A phenylalanine on a β strand, with a leucine and a proline close by, gives this site a greasy patch bordered by polar and charged side chains. The target is a PDZ domain-containing protein from Sphingomonadaceae, possibly just one domain of it. The binder is a 70-residue minibinder that meets it with two helices and the loop between them.

Target sequence: MRNGKRTTVTAVVGERPSEDKLAQFGAGPDEDFSQPGDSDSEQAATQDLGLTVQALTPSIVRQLGLPATTRGVVIAAVDQESDAGAKGLRRGDVLISANNKPTTNEAELNAAVREVKQSGRSAILLQVLRRGQQPAFIPIRLRDK

Starting binder: SSSISEYLAQYAEQLERAVESMLEDGFDPEEIIDIVIDMVKELFKRFGDEDVRRYLREFLRRMIKKIRSR

Here is the predicted structure of the unmutated complex.
């Protein structure tokens, strides 16, 4: 009886003790599975640019043949129907800035995209680095989702 | 000082090429102007006022020269 009365008020937020109990049988890898379907800090770049990015680790920098001092995020996937795909961005390209702000992680990239979108602009300049080339600003149109 | 000037000179060349690309991609010139303004605003946040002003003068001189040489 007690839980029923309390839950009528707080069940809207369902804030979680009951769900924690149910999850006690859950496997530890559930966090990995929840990332593709859950809200995620990288979703602005995916939704608005069609890009999936990953952290640029020293191992990835070496694999890409880039200088060890390279900082940024690395493109892991590109939606071929997006403007980024049409303009030739691809897996392994490194984004060193967006809207002239350093993009050393996914959150910084997403923040730059949100700022441009909130300003009413239709495109963002990405500064892209590819092995053996100087960085270039590539204008990428934001897409509607 | 010298390395800042080199960075801004390379930045100017990269931005100039991006403007040309946006023109070829059919962007509205007013939106291109807004994009460049936003890029410059970020430069003022990151660098000294005089360095950015020097960059802007040189960038604008080059764009004007390109217009006249058409």

All structures and binding outcomes here are computed predictions, not measurements. Replacements are always made in the binder, and each mutant is compared with the reference, meaning the best design up to that point.

## Mutant 1: Q10E

Computed against the reference, Q10E is flat for binding. Gln10, on the binder's first helix, only grazes the target's Gln134, and glutamate finds no lasting partner. The binder's Gln14 loses its hydrogen bond to the backbone of the target's Pro135, at no evident cost. The starting design remains the reference.

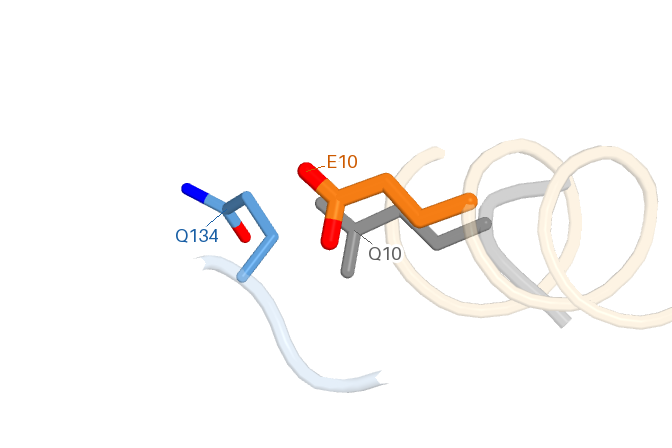
Q10E beside the target's Gln134, with the old side chain in gray, the new one in orange and target residues in blue. Dashes in these pictures mark polar contacts in a single prediction; a bond that most other predictions lack is treated as absent in the text.

## Mutant 2: D25V

Introduced into the reference, D25V produces a large predicted loss in binding. Asp25, on the first helix, forms salt bridges with the target's Lys87 and Arg141, despite the nearby negative charge of Asp83. With valine, no reliable bound arrangement emerges. The likely reason is that a hydrocarbon side chain leaves those positive charges unanswered.

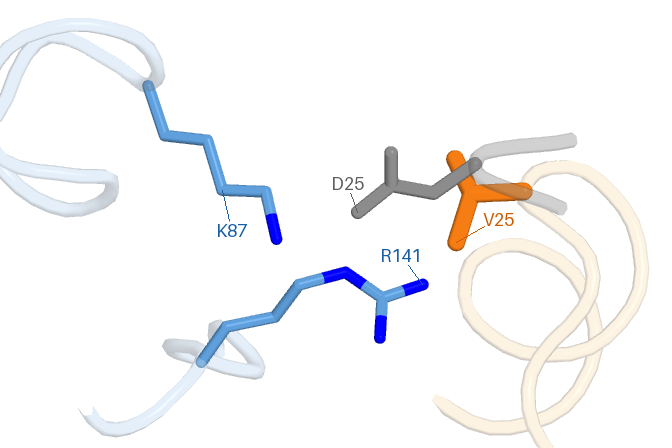
D25V with the target's Lys87 and Arg141.

## Mutant 3: E42R

Due to E42R, the modelled interaction is undermined. Glu42, on the second helix, lies against the target's Asn100 and pairs with its Lys101. Arginine hydrogen-bonds to the Asn100 backbone but leaves Lys101, while the binder's Ile35 loses touch with the target's Leu125. A long, positive side chain may sit poorly so near a lysine.

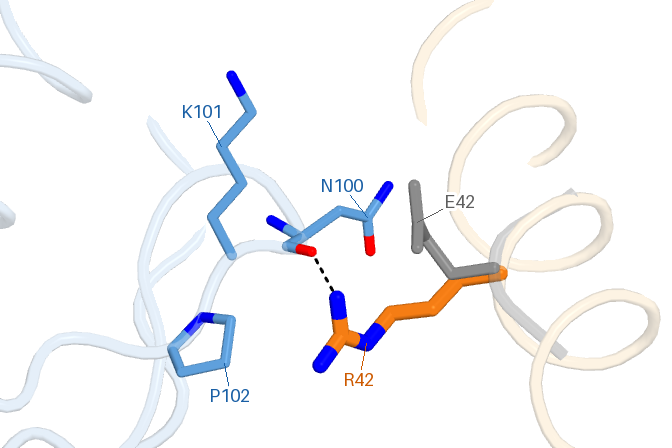
E42R with the target's Asn100, Lys101 and Pro102, the old binder overlaid on the new pose.

## Mutant 4: F27V

F27V is expected to make the binder neither tighter nor looser. From the binder's loop, Phe27 rests on the target's Ala123 and Arg141, whereas valine reaches only Arg141. Elsewhere, hydrogen bonds to the target's Asn100 and Gln127 disappear and some new packing appears. A smaller nonpolar group seems adequate here, but the reference keeps phenylalanine.

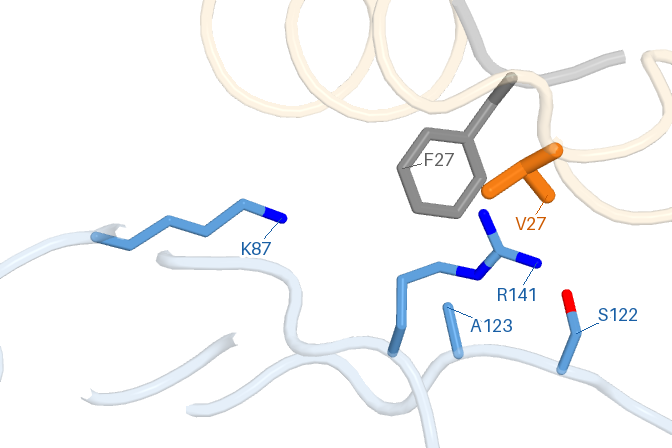
F27V among the target's Lys87, Ser122, Ala123 and Arg141.

## Mutant 5: M39A

Consider M39A. Relative to the reference, predicted affinity is neither raised nor lowered. Met39 stretches from the second helix across the target's Asn99, Asn100, Leu125 and Phe137, and alanine touches only Asn100. The contacts do not explain why so much packing can go at so little cost. Methionine stays.

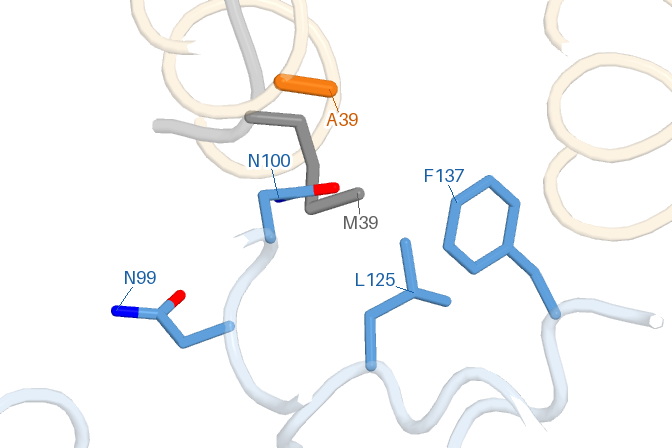
M39A facing the target's Asn99, Asn100, Leu125 and Phe137.

## Mutant 6: Q14K+D25W

Computed against the reference, Q14K+D25W is negative for binding. On the first helix, Gln14 hydrogen-bonds to the target's Gln127 and Pro135 backbone; lysine bonds to Asn100 instead, still touching Phe137. Tryptophan at 25 trades the salt bridges for packing against the target's Lys87 and Pro139. The binder settles differently, pulling its Tyr11 off the target's Phe137. Lost charge pairing may contribute, but the two replacements cannot be judged separately.

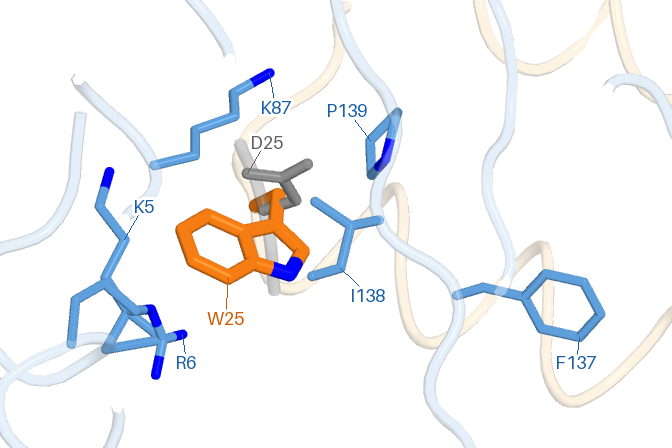
D25W near the target's Lys87, Phe137 and Pro139, with the old binder superimposed on the new pose.

## Mutant 7: Y11F

Introduced into the reference, Y11F produces a predicted gain in binding. Tyr11, on the first helix, leans on the target's Asn100 and Phe137 and hydrogen-bonds to Asn100. Phenylalanine gives up that bond and keeps the packing. A hydroxyl must shed water to enter an interface, and this one perhaps does not repay the cost. This mutant becomes the reference.

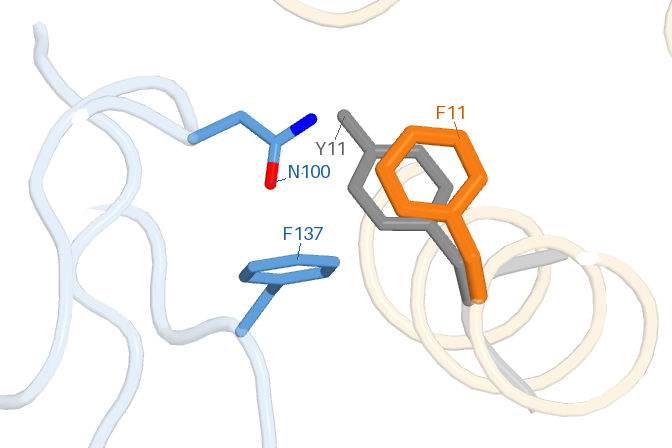
Y11F against the target's Asn100 and Phe137.

## Mutant 8: D25E+E31L

Due to D25E+E31L, the modelled interaction is reinforced. The longer Glu25 keeps the salt bridges to the target's Lys87 and Arg141, though the backbone hydrogen bond to Arg141 goes. On the second helix, Glu31 hydrogen-bonds to the target's Ser122 and Ala123; leucine instead lies along Arg121, whose hydrocarbon stem can suit a nonpolar partner. The binder's Leu15 also comes against the target's Phe137. Neither replacement can be credited alone, and both enter the reference.

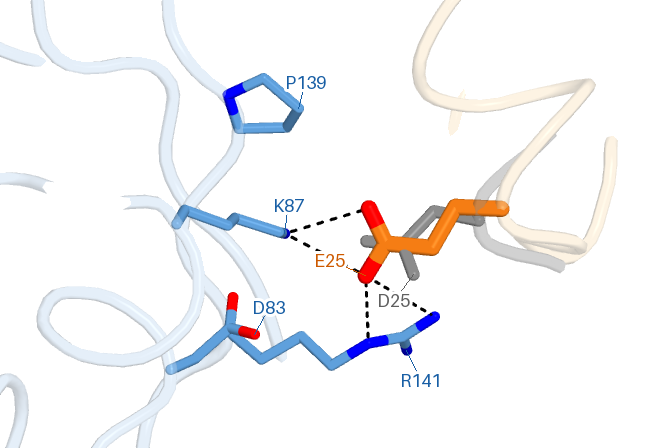
D25E with the target's Asp83, Lys87, Pro139 and Arg141.

## Mutant 9: M22Y

M22Y is expected to make the binder much looser than the reference. Met22, on the first helix, nestles against the target's Leu125 and Pro139. With tyrosine, the binder cannot be placed with any certainty. A rigid ring with a polar tip probably fails to fit where a flexible, nonpolar chain does.

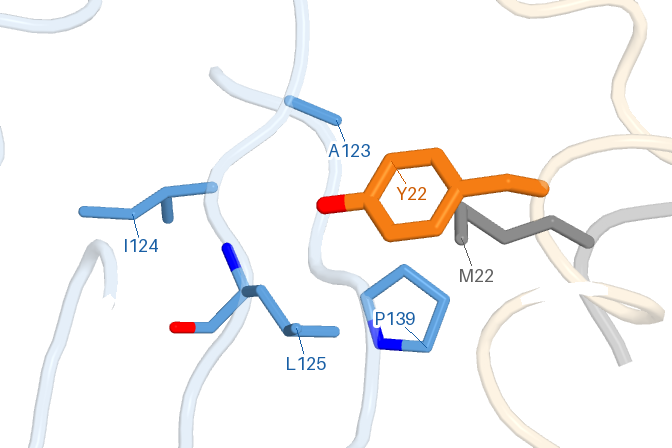
M22Y near the target's Ala123, Leu125 and Pro139.

## Mutant 10: D38E+M39Q

Consider D38E+M39Q. Predicted affinity falls far below that of the reference. On the second helix, Glu38 preserves aspartate's salt bridge to the target's Arg121 but comes near the like-charged Glu115. Gln39 hydrogen-bonds to the target's Asn100 backbone and lacks methionine's contact with Phe137. The binder's Ala18 and Met22 also leave the target's Leu125. Since alanine is tolerated at 39 in an earlier reference, repulsion or added polarity is a likelier cause than lost bulk, though neither replacement is isolated.

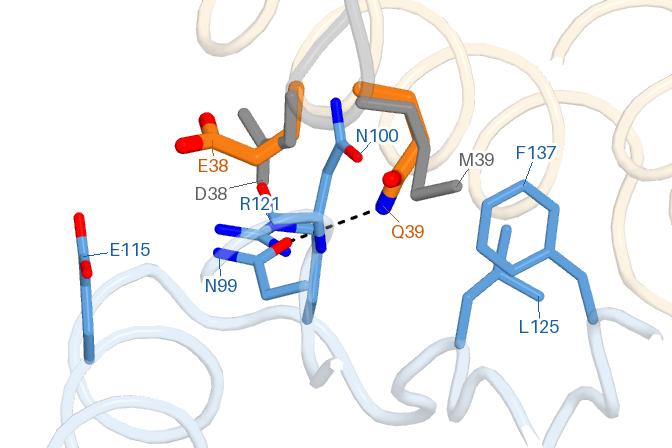
D38E+M39Q with the target's Asn100, Glu115, Arg121, Leu125 and Phe137.

## Mutant 11: M22K

Computed against the reference, M22K is strongly negative for binding. Lysine is about as long and flexible as methionine, yet the contacts with the target's Leu125 and Pro139 give way to no dependable complex. Burying a charge there is presumably costly. Together with tyrosine, this suggests that position 22 needs to be both slender and nonpolar.

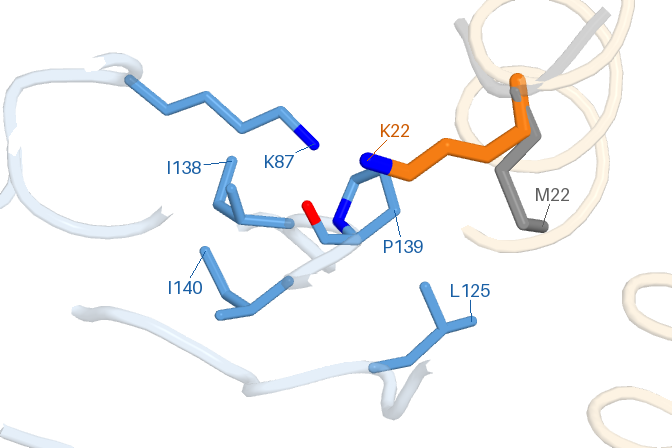
M22K near the target's Lys87, Leu125 and Pro139, with the mutant overlaid on the earlier design's pose.

## Mutant 12: F27Q

Introduced into the reference, F27Q produces a large predicted loss in binding. Where phenylalanine covers the target's Ala123 and Arg141, glutamine merely brushes Arg141. Valine also gives up Ala123 and is tolerated, albeit in an earlier reference, so nonpolar character appears to matter more than size in this loop.

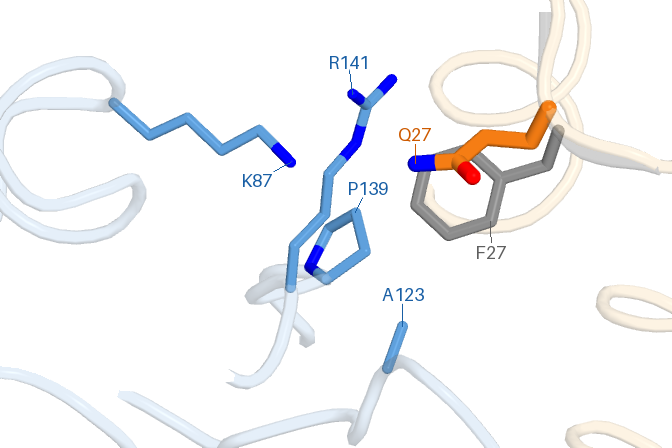
F27Q among the target's Lys87, Ala123, Pro139 and Arg141.

## Mutant 13: I35E

Due to I35E, the modelled interaction is severely undermined. Ile35, on the second helix, fits against the target's Arg121, Ala123 and Leu125. Glutamate might in principle pair with the arginine, but no credible complex results. A carboxylate pressed onto alanine and leucine probably costs more than such a pairing could return.

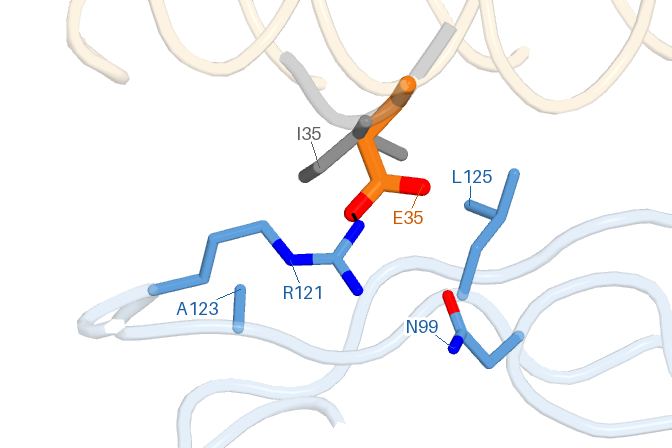
I35E facing the target's Asn99, Arg121, Ala123 and Leu125.

## Mutant 14: L43T

L43T is expected to make the binder looser than the reference. Leu43, on the second helix, hardly reaches the target's Asn100. Threonine hydrogen-bonds to it, and the binder's Asp38 gains a bond to the target's Asn99, so the contacts do not account for the loss. Threonine favors helices less than leucine does and may support the binder's own fold less well.

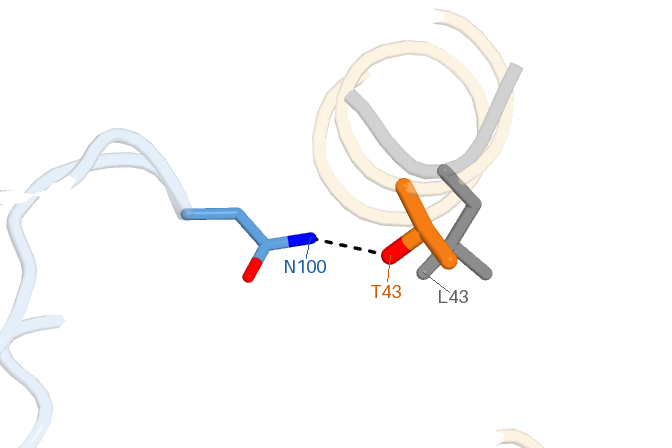
L43T beside the target's Asn100.

## Mutant 15: A18N

Consider A18N. Relative to the reference, predicted affinity is sharply lowered. Ala18, on the first helix, tucks against the target's Leu125 and Phe137. Asparagine instead touches Pro139 and hydrogen-bonds to the Phe137 backbone. The binder moves, parting its Leu15 from the target's Phe137 and its Gln14 from Gln127. This spot seems too tight and greasy for an amide.

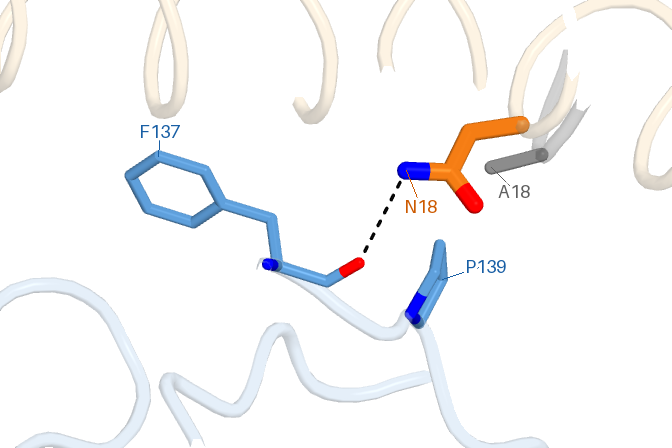
A18N with the target's Phe137 and Pro139, the old binder superimposed on the new pose.

## Mutant 16: L15K

Computed against the reference, L15K is strongly negative for binding. Leu15, on the first helix, adjoins the target's Phe137. Lysine keeps that contact and adds a hydrogen bond to Asn100, but the binder's Gln14 loses the target's Gln127 and Pro135, and its Ala18 loses Leu125. Accommodating the charge apparently disturbs the neighbors.

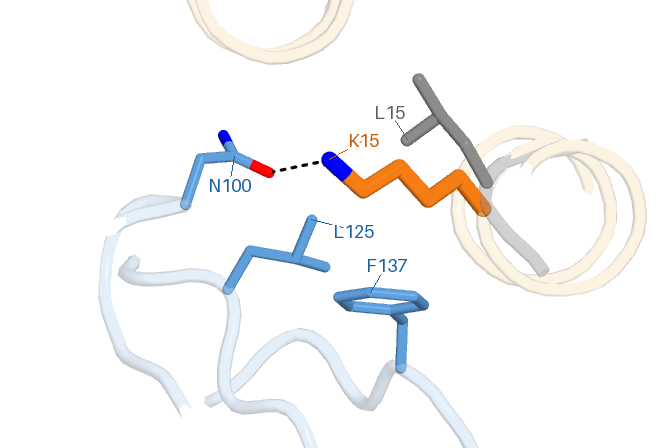
L15K near the target's Asn100, Leu125 and Phe137.

## Mutant 17: E42A

Introduced into the reference, E42A produces a predicted gain in binding. Alanine still touches the target's Asn100 but gives up glutamate's salt bridge to Lys101, and no new contact explains the improvement. Exposed salt bridges are often worth little, and alanine favors helices. The earlier loss with arginine therefore probably reflects its bulk or positive charge more than the missing bridge. E42A is kept.

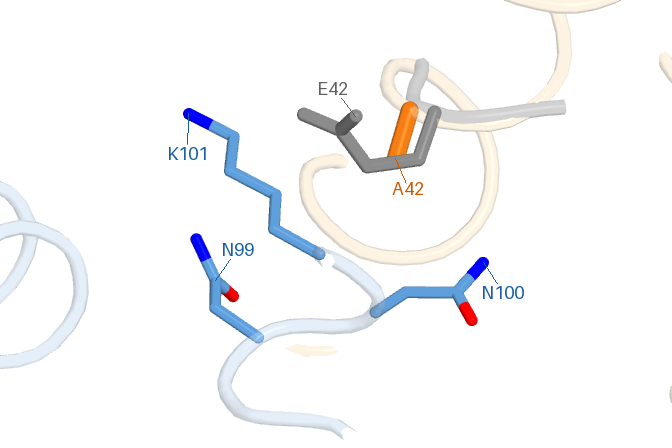
E42A with the target's Asn99, Asn100 and Lys101.

## What the target wants

The best design carries Y11F+D25E+E31L+E42A. It is predicted to bind far better than the starting design, with a confidently modelled interface.

Final binder: SSSISEYLAQFAEQLERAVESMLEEGFDPELIIDIVIDMVKALFKRFGDEDVRRYLREFLRRMIKKIRSR

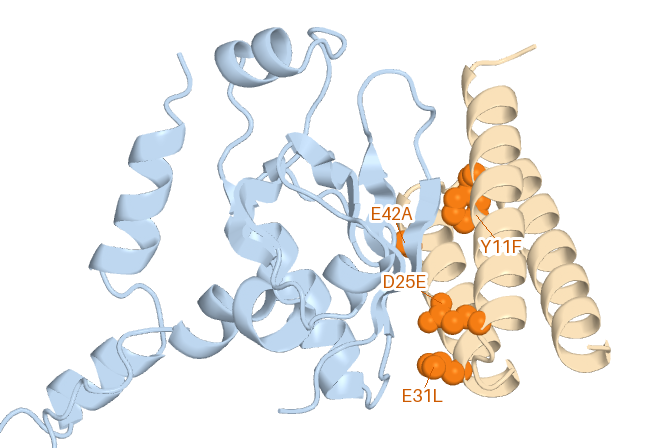
The final complex, with the target in pale blue, the binder in pale orange and side chains that differ from the start as orange spheres.

The predictions favor nonpolar cover for the target's Ala123, Leu125, Phe137 and Pro139. On the binder, that means phenylalanine at 11, leucine at 15, a small alanine at 18, a slender methionine at 22 and isoleucine at 35. Position 27 should be nonpolar too, while 39 tolerates alanine as well as methionine.

Around this patch, they favor an acid at 25 for the target's Lys87 and Arg141. The best design also retains Gln14 for the target's Gln127 and sets Leu31 and Asp38 against its Arg121, although none of these is tested alone. Near the target's Asn100, alanine is preferred at 42, and leucine over threonine at 43.

The replacements to avoid are charged or polar groups at 15, 18, 22, 27 and 35, loss of the acid at 25, and arginine at 42. In these models, a new hydrogen bond does not make up for disturbing the nonpolar center.